Q: The target is the chemotaxis protein CheW from Hahellaceae: MRSHESSSAQISCLLLPMKHTDFLLPNTSVAEIIEYSEPTPLPDGPVWLAGHIQWRGQQVPLVQAEAMDGNENNLIREGGRIAVTNGVGEHHQAQPFIAFVTRGLPRLVKVKSEEIAPSENVGENKPGDPVISMYVTFSGEEVIIPDLEYMEQCIYEAVKTA

The starting design is an 81-residue minibinder: MSRRERRRERRRRELAREIDAAAAEFNALFDDPEPQRLISPEVMARFEELTEDEQRRILRILRRILRLHREFLRISAELNA

Predicted complex (target, then binder):
């Protein structure tokens, strides 16, 4: 029965399992979820820039998003998947996609407004963590809304410099 | 329920509808029948074939969905505080 919006508004999202705190994104931000494959390393790149993968005939930078703060302890070391995302930043022409490692298979979720609550924690040490646009609690678990535009800028600069 | 709270609830429902409409517009460019599903590899194969104007339109839609997504979550958190 869907003749009108229910009392509970909802949106379609992907919940991406990460090392410490899962990411919540609109499903339209993700072009494809693929099996992990070893990237071609980028010499002299930062530890969080794993290199490039070949995806549908093009080179896509692969990153470890949680390690973009420079902490190697945030690297996902084993297994997982790769989320290829649609680039939305200023450098879209040169960098139409970016990819990041997830710990496992993302879930497609319908997020109901009542499942969202404030997060009491801004993260352990990172009011200025460039990955994070926002924290919220989703069904009792803290999740991160990543700042995809800022991530894209960081990746673009790192690739240019390496 | 206060007047401010009712206004926020209306805006939240508006945001959900706007996200759905924007997602439907995006998926129609790629013949994706269900906006809540993962975008298929076939959809991405067509992205490279689009004109610069079509690519810019898609970029605007994707950026808009990201902004609406953040606003929906922020308002939802505020309403449930």
């Amino acid at each position: 029965m869907r003749s009108h919006e229910s009392s509970s508004a909802q949106i379609s999202c992907l919940l991406l399992p990460m090392k410490h705190t899962d990411f919540l994104l609109p499903n339209t931000s993700v072009a494809e979820i693929i099996e992990y494959s070893e990237p071609t390393p980028l010499p002299d790149g930062p530890v969080w820039l794993a290199g490039h993968i070949q995806w549908r005939g093009q080179q896509v930078p692969l990153v470890q998003a949680e390690a973009m703060d420079g902490n190697e302890n945030n690297l996902i070391r084993e297994g997982g998947r790769i989320a290829v995302t649609n680039g939305v930043g200023e450098h879209h022409q040169a960098q139409p996609f970016i990819a990041f490692v997830t710990r496992g298979l993302p879930r497609l979720v319908k997020v109901k407004s009542e499942e969202i609550a404030p997060s009491e924690n801004v993260g352990e040490n990172k009011p200025g963590d460039p990955v994070i646009s926002m924290y919220v609690t989703f069904s009792g678990e803290e999740v991160i809304i990543p700042d995809l535009e800022y991530m894209e800028q960081c990746i673009y600069e790192a690739v240019k410099t390496a | 329920m206060s007047r401010r709270e009712r206004r926020r609830e209306r805006r939240r429902r508006e945001l959900a509808r706007e996200i759905d409409a924007a997602a439907a517009e995006f998926n129609a460019l790629f013949d994706d029948p269900e906006p809540q599903r993962l975008i298929s590899p076939e959809v991405m194969a067509r992205f490279e074939e689009l004109t610069e104007d079509e690519q810019r339109r898609i970029l605007r839609i994707l950026r808009r969905i990201l902004r609406l997504h953040r606003e929906f979550l922020r308002i939802s958190a505020e309403l449930n505080a």

A: All structures and binding outcomes here are computed predictions, not measurements.

Q: What do F26S, M44Y, H69F and S76N do to the binder?

A: The mutant is predicted to bind worse, so the starting design remains the incumbent. Ser26 in helix 1 loses phenylalanine's contact with target Thr28. In helix 3, Phe69 trades target Leu25 for Ile11 and Cys13, while Asn76 keeps the hydrogen bond to target Ser113. Tyr44 in helix 2 adds target Ala31 and Arg56. No single mutation can be blamed.

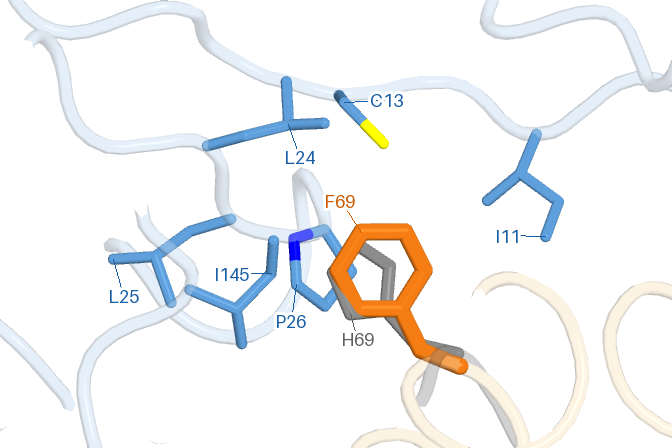
H69F, with the old side chain gray and the new orange, near target Ile11, Cys13, Leu24 and Pro26 in blue. The close-ups each come from a single predicted structure, whose polar contacts are dashed; the text follows the consensus of the predictions, so the two can differ.

Q: What about P35G, Q36L, F72Y and L73F?

A: This ranks level with the incumbent and is not kept. In helix 3, Tyr72 adds hydrogen bonds to the target backbone at Ala9 and Ser113, and the larger Phe73 also reaches target Ile11, Cys13 and Val111. The loop mutations at 35 and 36 lose target Asn27 and Lys110, possibly offsetting those gains.

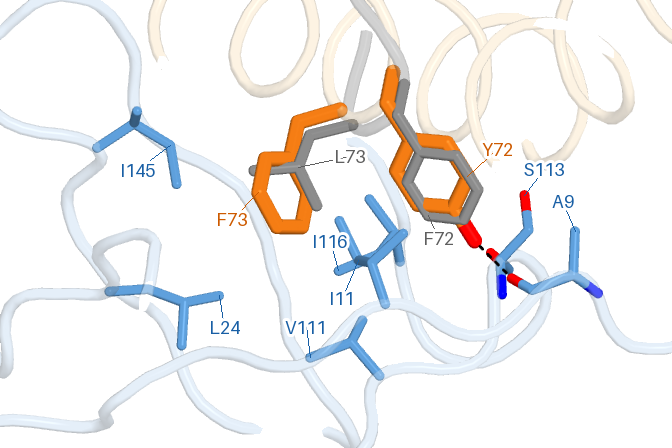
L73F and F72Y with target Ala9, Ile11, Leu24 and Ser113.

Q: And R37G with F72W?

A: Predicted affinity rises, making this the incumbent. Trp72 gives up target Ala9 but spreads its broad ring system across Ile11, Val111, Lys112 and Ser113. Gly37 in the loop just grazes target Asn27, where arginine had no lasting partner. The larger aromatic surface is a plausible cause, though the mutations are not separated.

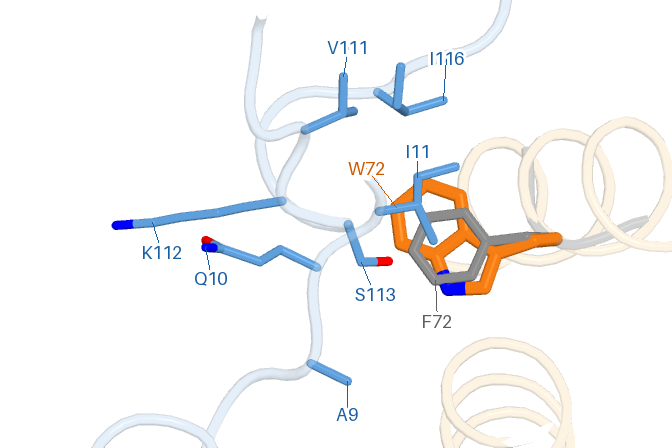
F72W with target Ile11, Val111, Lys112 and Ser113.

Q: How do I19V, F26R and L73E fare?

A: The mutant ranks far lower and is dropped. It cannot be placed reliably on the target, so its contacts are unknown. The incumbent's Leu73 rests against target Leu24, Ile116 and Ile145, and burying a carboxylate among such nonpolar side chains is probably costly. The helix 1 mutations, which replace residues lightly touching target Ile11 and Thr28, may also contribute.

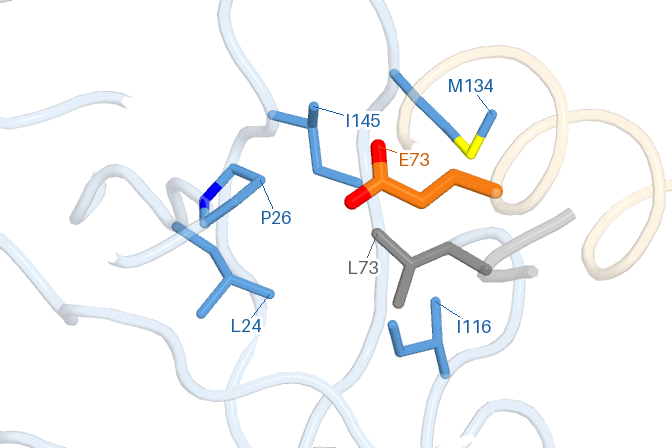
L73E with target Leu24, Ile116 and Ile145.

Q: What comes of V43R, L62V and S76T?

A: The predicted effect is neutral, and the incumbent stays. Val62 in helix 3 exchanges target Asn86 for Ser29, while position 43 in helix 2 stays off the interface. Thr76 remains against target Ser113 and Ile116 without serine's hydrogen bond, which suggests that bond is dispensable.

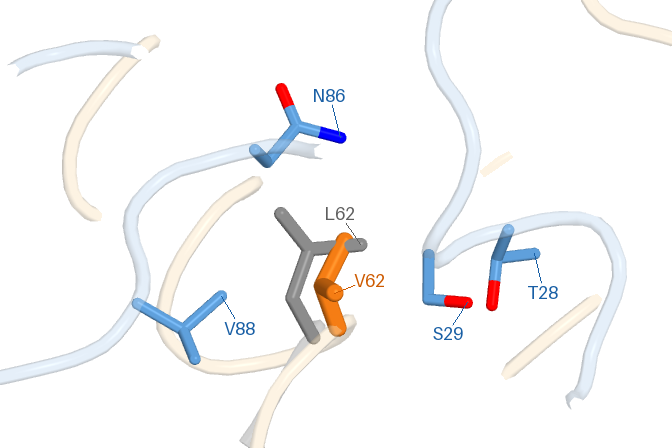
L62V with target Thr28, Ser29, Asn86 and Val88.

Q: How about Q36N, L59I, L66F and S76I?

A: This underperforms in silico and is discarded. Phe66 in helix 3 swaps target Val88 for Leu25. Ile76 loses the hydrogen bond to target Ser113, and nearby binder residues Trp72 and Leu73 both shed contacts, so extra bulk may unsettle this helix. Binder Asn36 and Ile59 keep the same partners as before.

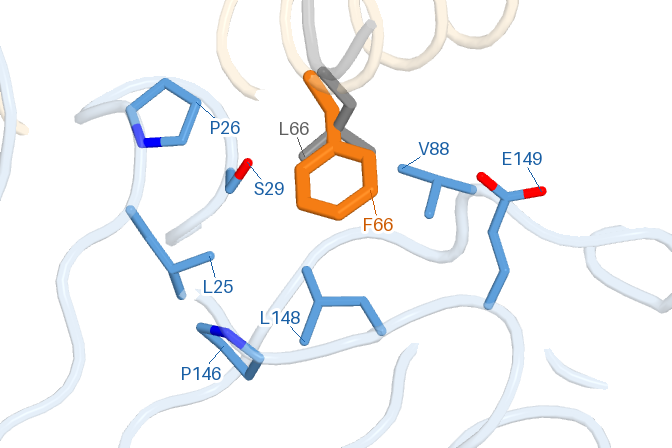
L66F with target Leu25, Pro26, Val88 and Leu148.

Q: What happens with A16Q, Q36G, I39P and R56E?

A: The mutant is predicted to bind better and becomes the incumbent. Gln16 in helix 1 hydrogen-bonds to the backbone of target Gln10, which alanine's methyl cannot do. In the loop, the Gly36 backbone bonds to target Asn27, and Pro39 meets target Thr28 and Val30, where isoleucine had no stable hold. Flexible glycine and rigid proline may together help seat the loop. Binder position 56 engages nothing consistently before or after.

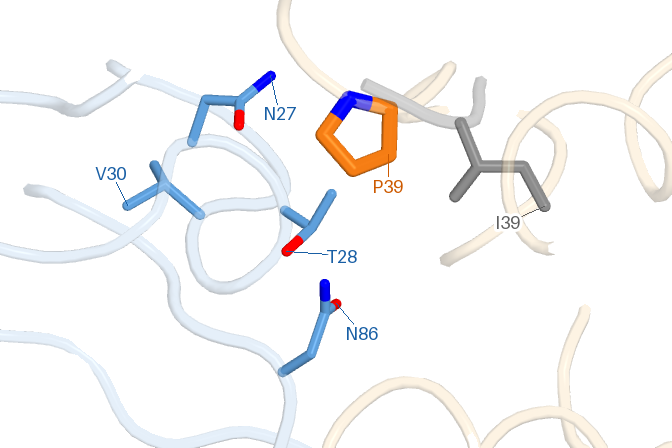
I39P with target Asn27, Thr28 and Val30.

Q: And W72Y with L73G?

A: Predicted affinity falls, so neither is retained. Tyr72 bonds to the backbone of target Ser113 but loses Gln10, Val111 and Lys112. Gly73, lacking a side chain, only skims the nonpolar target patch that leucine occupied. Glycine also tends to destabilize helices, so both packing and shape may suffer.

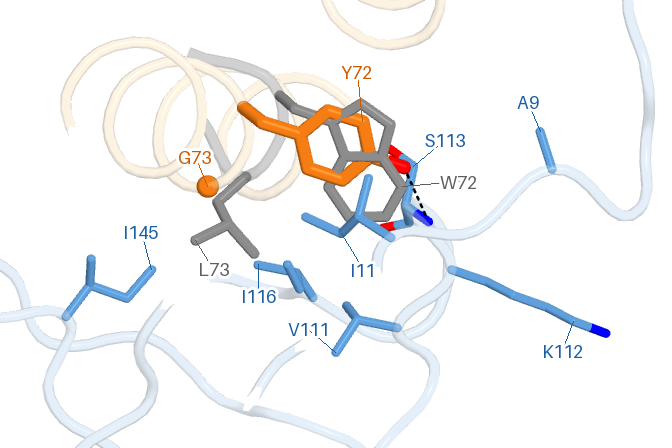
W72Y and L73G with target Ile11, Val111, Ser113 and Ile116.

Q: What do P39Y and S76W give?

A: The pair ranks lower, and the incumbent stands. Tyr39 gains hydrogen bonds to target Thr28, Ala31 and Asn86, but binder Gly37 loses its bond to target Asn27. Bulky Trp76 forfeits the bond to target Ser113 and the contact with Ile116. The new bonds apparently do not make up for the disruption.

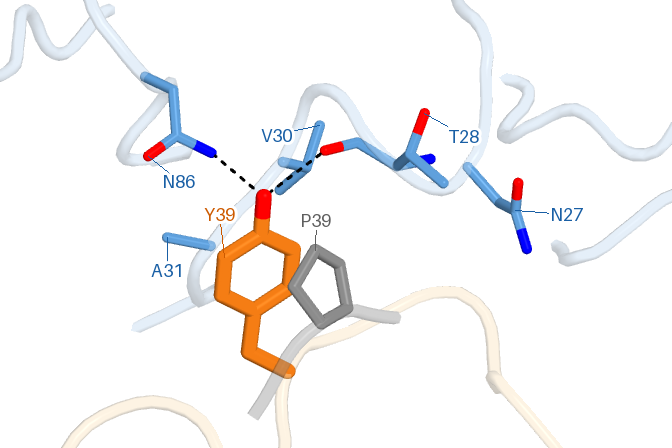
P39Y with target Thr28, Val30, Ala31 and Asn86.

Q: How does F47L with L73I compare?

A: Predicted binding is essentially unchanged, and neither is adopted. Leu47 in helix 2 loses the old ring's contact with target His92. Ile73 keeps target Ile11 and Ile145 and replaces Leu24 and Ile116 with Val136, suggesting this patch accepts different hydrophobic shapes.

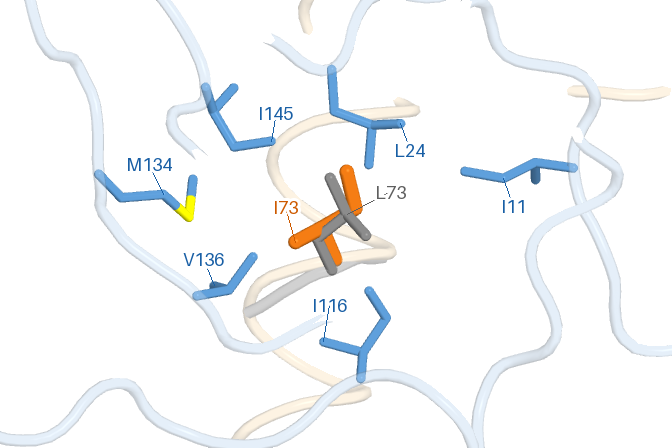
L73I with target Ile11, Leu24, Val136 and Ile145.

Q: What about F26L, M44T, L59Q and L66M?

A: They perform comparably in silico, leaving the incumbent in place. Leu26 still meets target Thr28, while the shorter Thr44 trades target Ala31, Asn86 and Phe97 for Arg56. In helix 3, Gln59 adds hydrogen bonds to target His92 and the Val88 backbone, and Met66 exchanges target Pro26 for Glu149. Gains and losses may cancel.

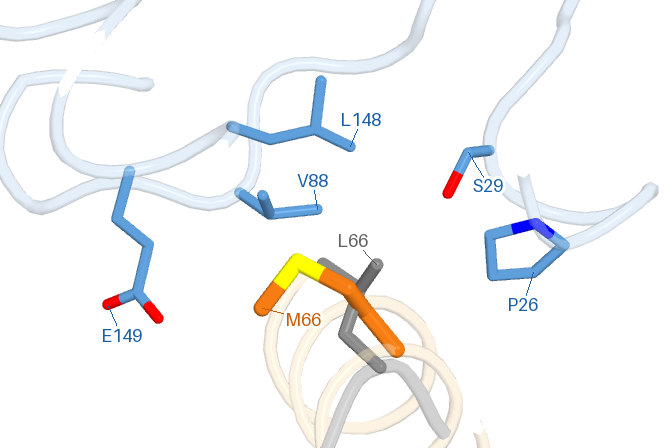
L66M with target Pro26, Val88, Leu148 and Glu149.

Q: And P39I, A45G and L59H?

A: The ranking is about the same, and none carries forward. Ile39 keeps target Thr28 but loses Val30. Gly45 in helix 2 gives up alanine's contact with target Trp55 and its backbone bond to Gln58. His59 adds a hydrogen bond to the backbone of target Gly87, perhaps compensating.

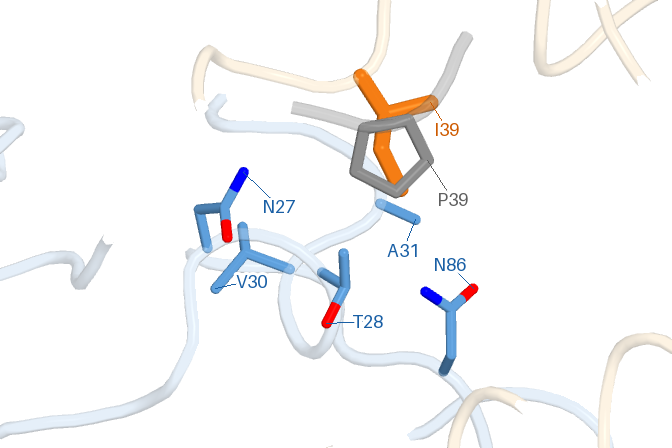
P39I with target Thr28 and Val30.

Q: What is the effect of G36A, P41Y, R63S and W72T?

A: The predicted effect is strongly negative, so the incumbent stays. Of tryptophan's wide footprint, Thr72 retains only target Ile11. Ser63 loses arginine's hydrogen bonds to the target backbone at Val88 and Gly89, Ala36 loses the bond to target Asn27, and Tyr41 loses target Glu32. Weakening several sites at once could explain the size of the drop.

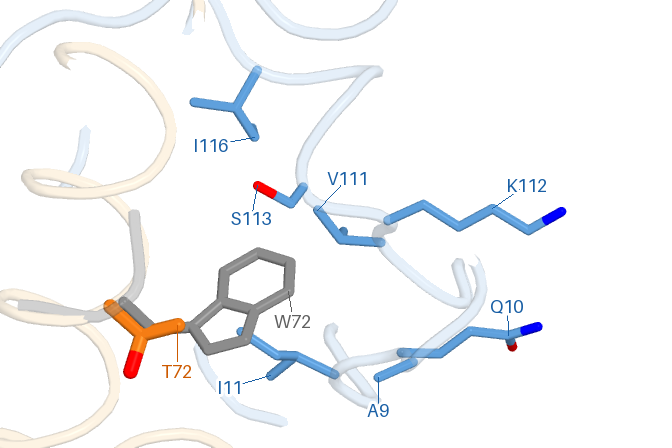
W72T with target Gln10, Ile11, Val111 and Lys112.

Q: How do A45V and R74L do?

A: Predicted affinity holds steady, and they are set aside. Val45 keeps alanine's contacts with target Trp55, Arg56 and Gln58. Leu74 in helix 3 lies against target Met134 as arginine did, so that contact seems not to need a charge.

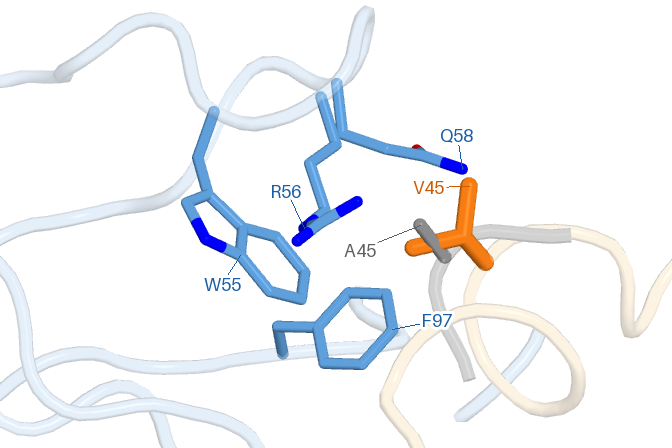
A45V with target Trp55, Arg56 and Gln58.

Q: What about Q16E, F26Y and L59P?

A: The mutant ranks alongside the incumbent without replacing it. Glu16 bonds to the target backbone at Ala9 instead of Gln10, and Tyr26 adds a hydrogen bond to target Asn86. Pro59 touches target Val88 as well as His92, although proline can strain a helix.

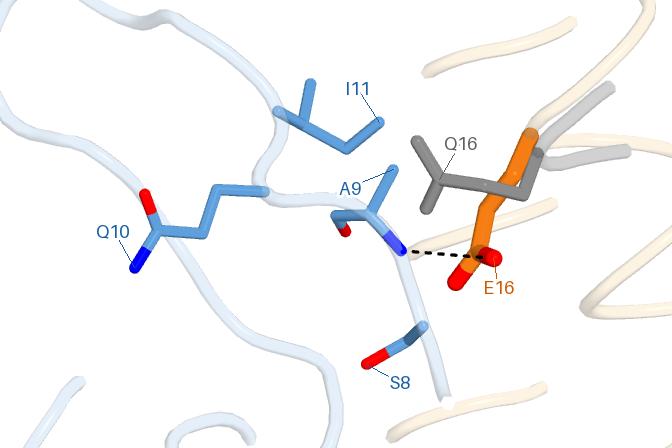
Q16E with target Ala9 and Gln10.

Q: And F26Y, V43R and L62V?

A: This mutant outperforms the incumbent in silico and replaces it. Its direct contacts do not explain why: Tyr26 still meets target Thr28, Arg43 has no lasting partner, and Val62 keeps Thr28 but loses target Asn86 and Val88. Elsewhere, binder Pro39 gains target Leu14 and binder Pro41 forms a backbone bond to target Arg56, hinting at a subtle repositioning. Each mutation also appears in an earlier neutral mutant, so context seems to matter.

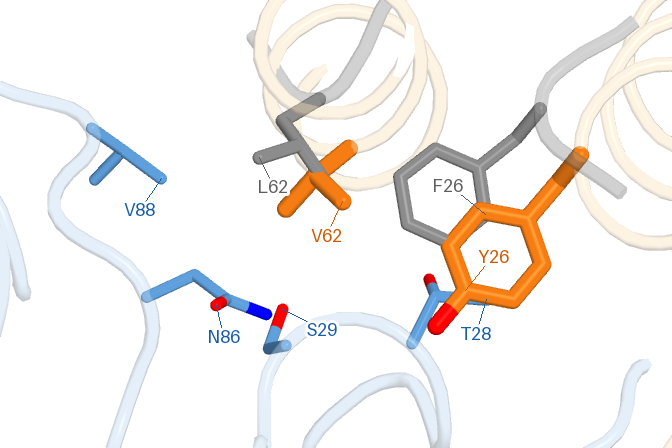
L62V and F26Y with target Thr28, Asn86 and Val88.

Q: Which design is best overall?

A: That last mutant, which is predicted to bind far better than the start, with a confidently modelled interface. It carries A16Q, F26Y, Q36G, R37G, I39P, V43R, R56E, L62V and F72W: MSRRERRRERRRRELQREIDAAAAEYNALFDDPEPGGLPSPERMARFEELTEDEQERILRIVRRILRLHREWLRISAELNA

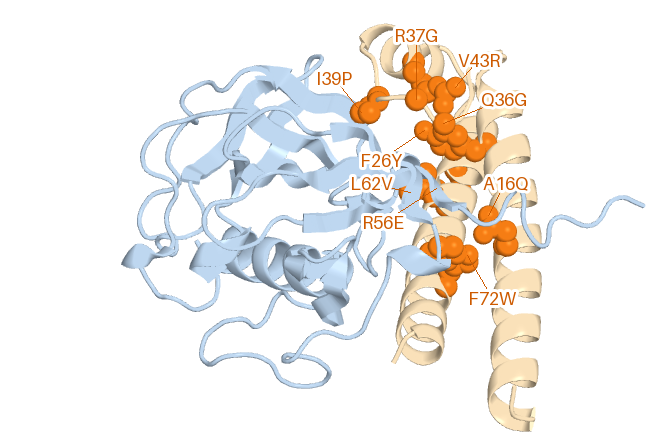
The final complex, with the target pale blue, the binder pale orange and side chains that differ from the start as orange spheres.

Q: What does this target want from a binder?

A: The mutations come in groups, so preferences at single positions are inferences. The predictions favor a largely hydrophobic face on helix 3. It has tryptophan at 72, spanning target Ile11 and Val111 to Ser113, and a substantial nonpolar residue at 73, against target Leu24, Ile116 and Ile145. Binder Ile65, Leu66 and His69 extend this face around target Pro26. Position 76 suits a small side chain, serine or threonine.

Polar contacts surround that face: binder Gln16 and Asn80 bond to the target backbone, while binder Glu48 and Arg70 form salt bridges with target Arg56 and Glu149, respectively. The favored loop has Gly36 and Gly37 bonding to target Asn27, with Pro39 against target Leu14 and Val30. Binder positions 45 and 59 appear tolerant.

The predictions argue against glutamate or glycine at 73, against asparagine, isoleucine or tryptophan at 76, and against shortening binder Trp72 and Arg63 together.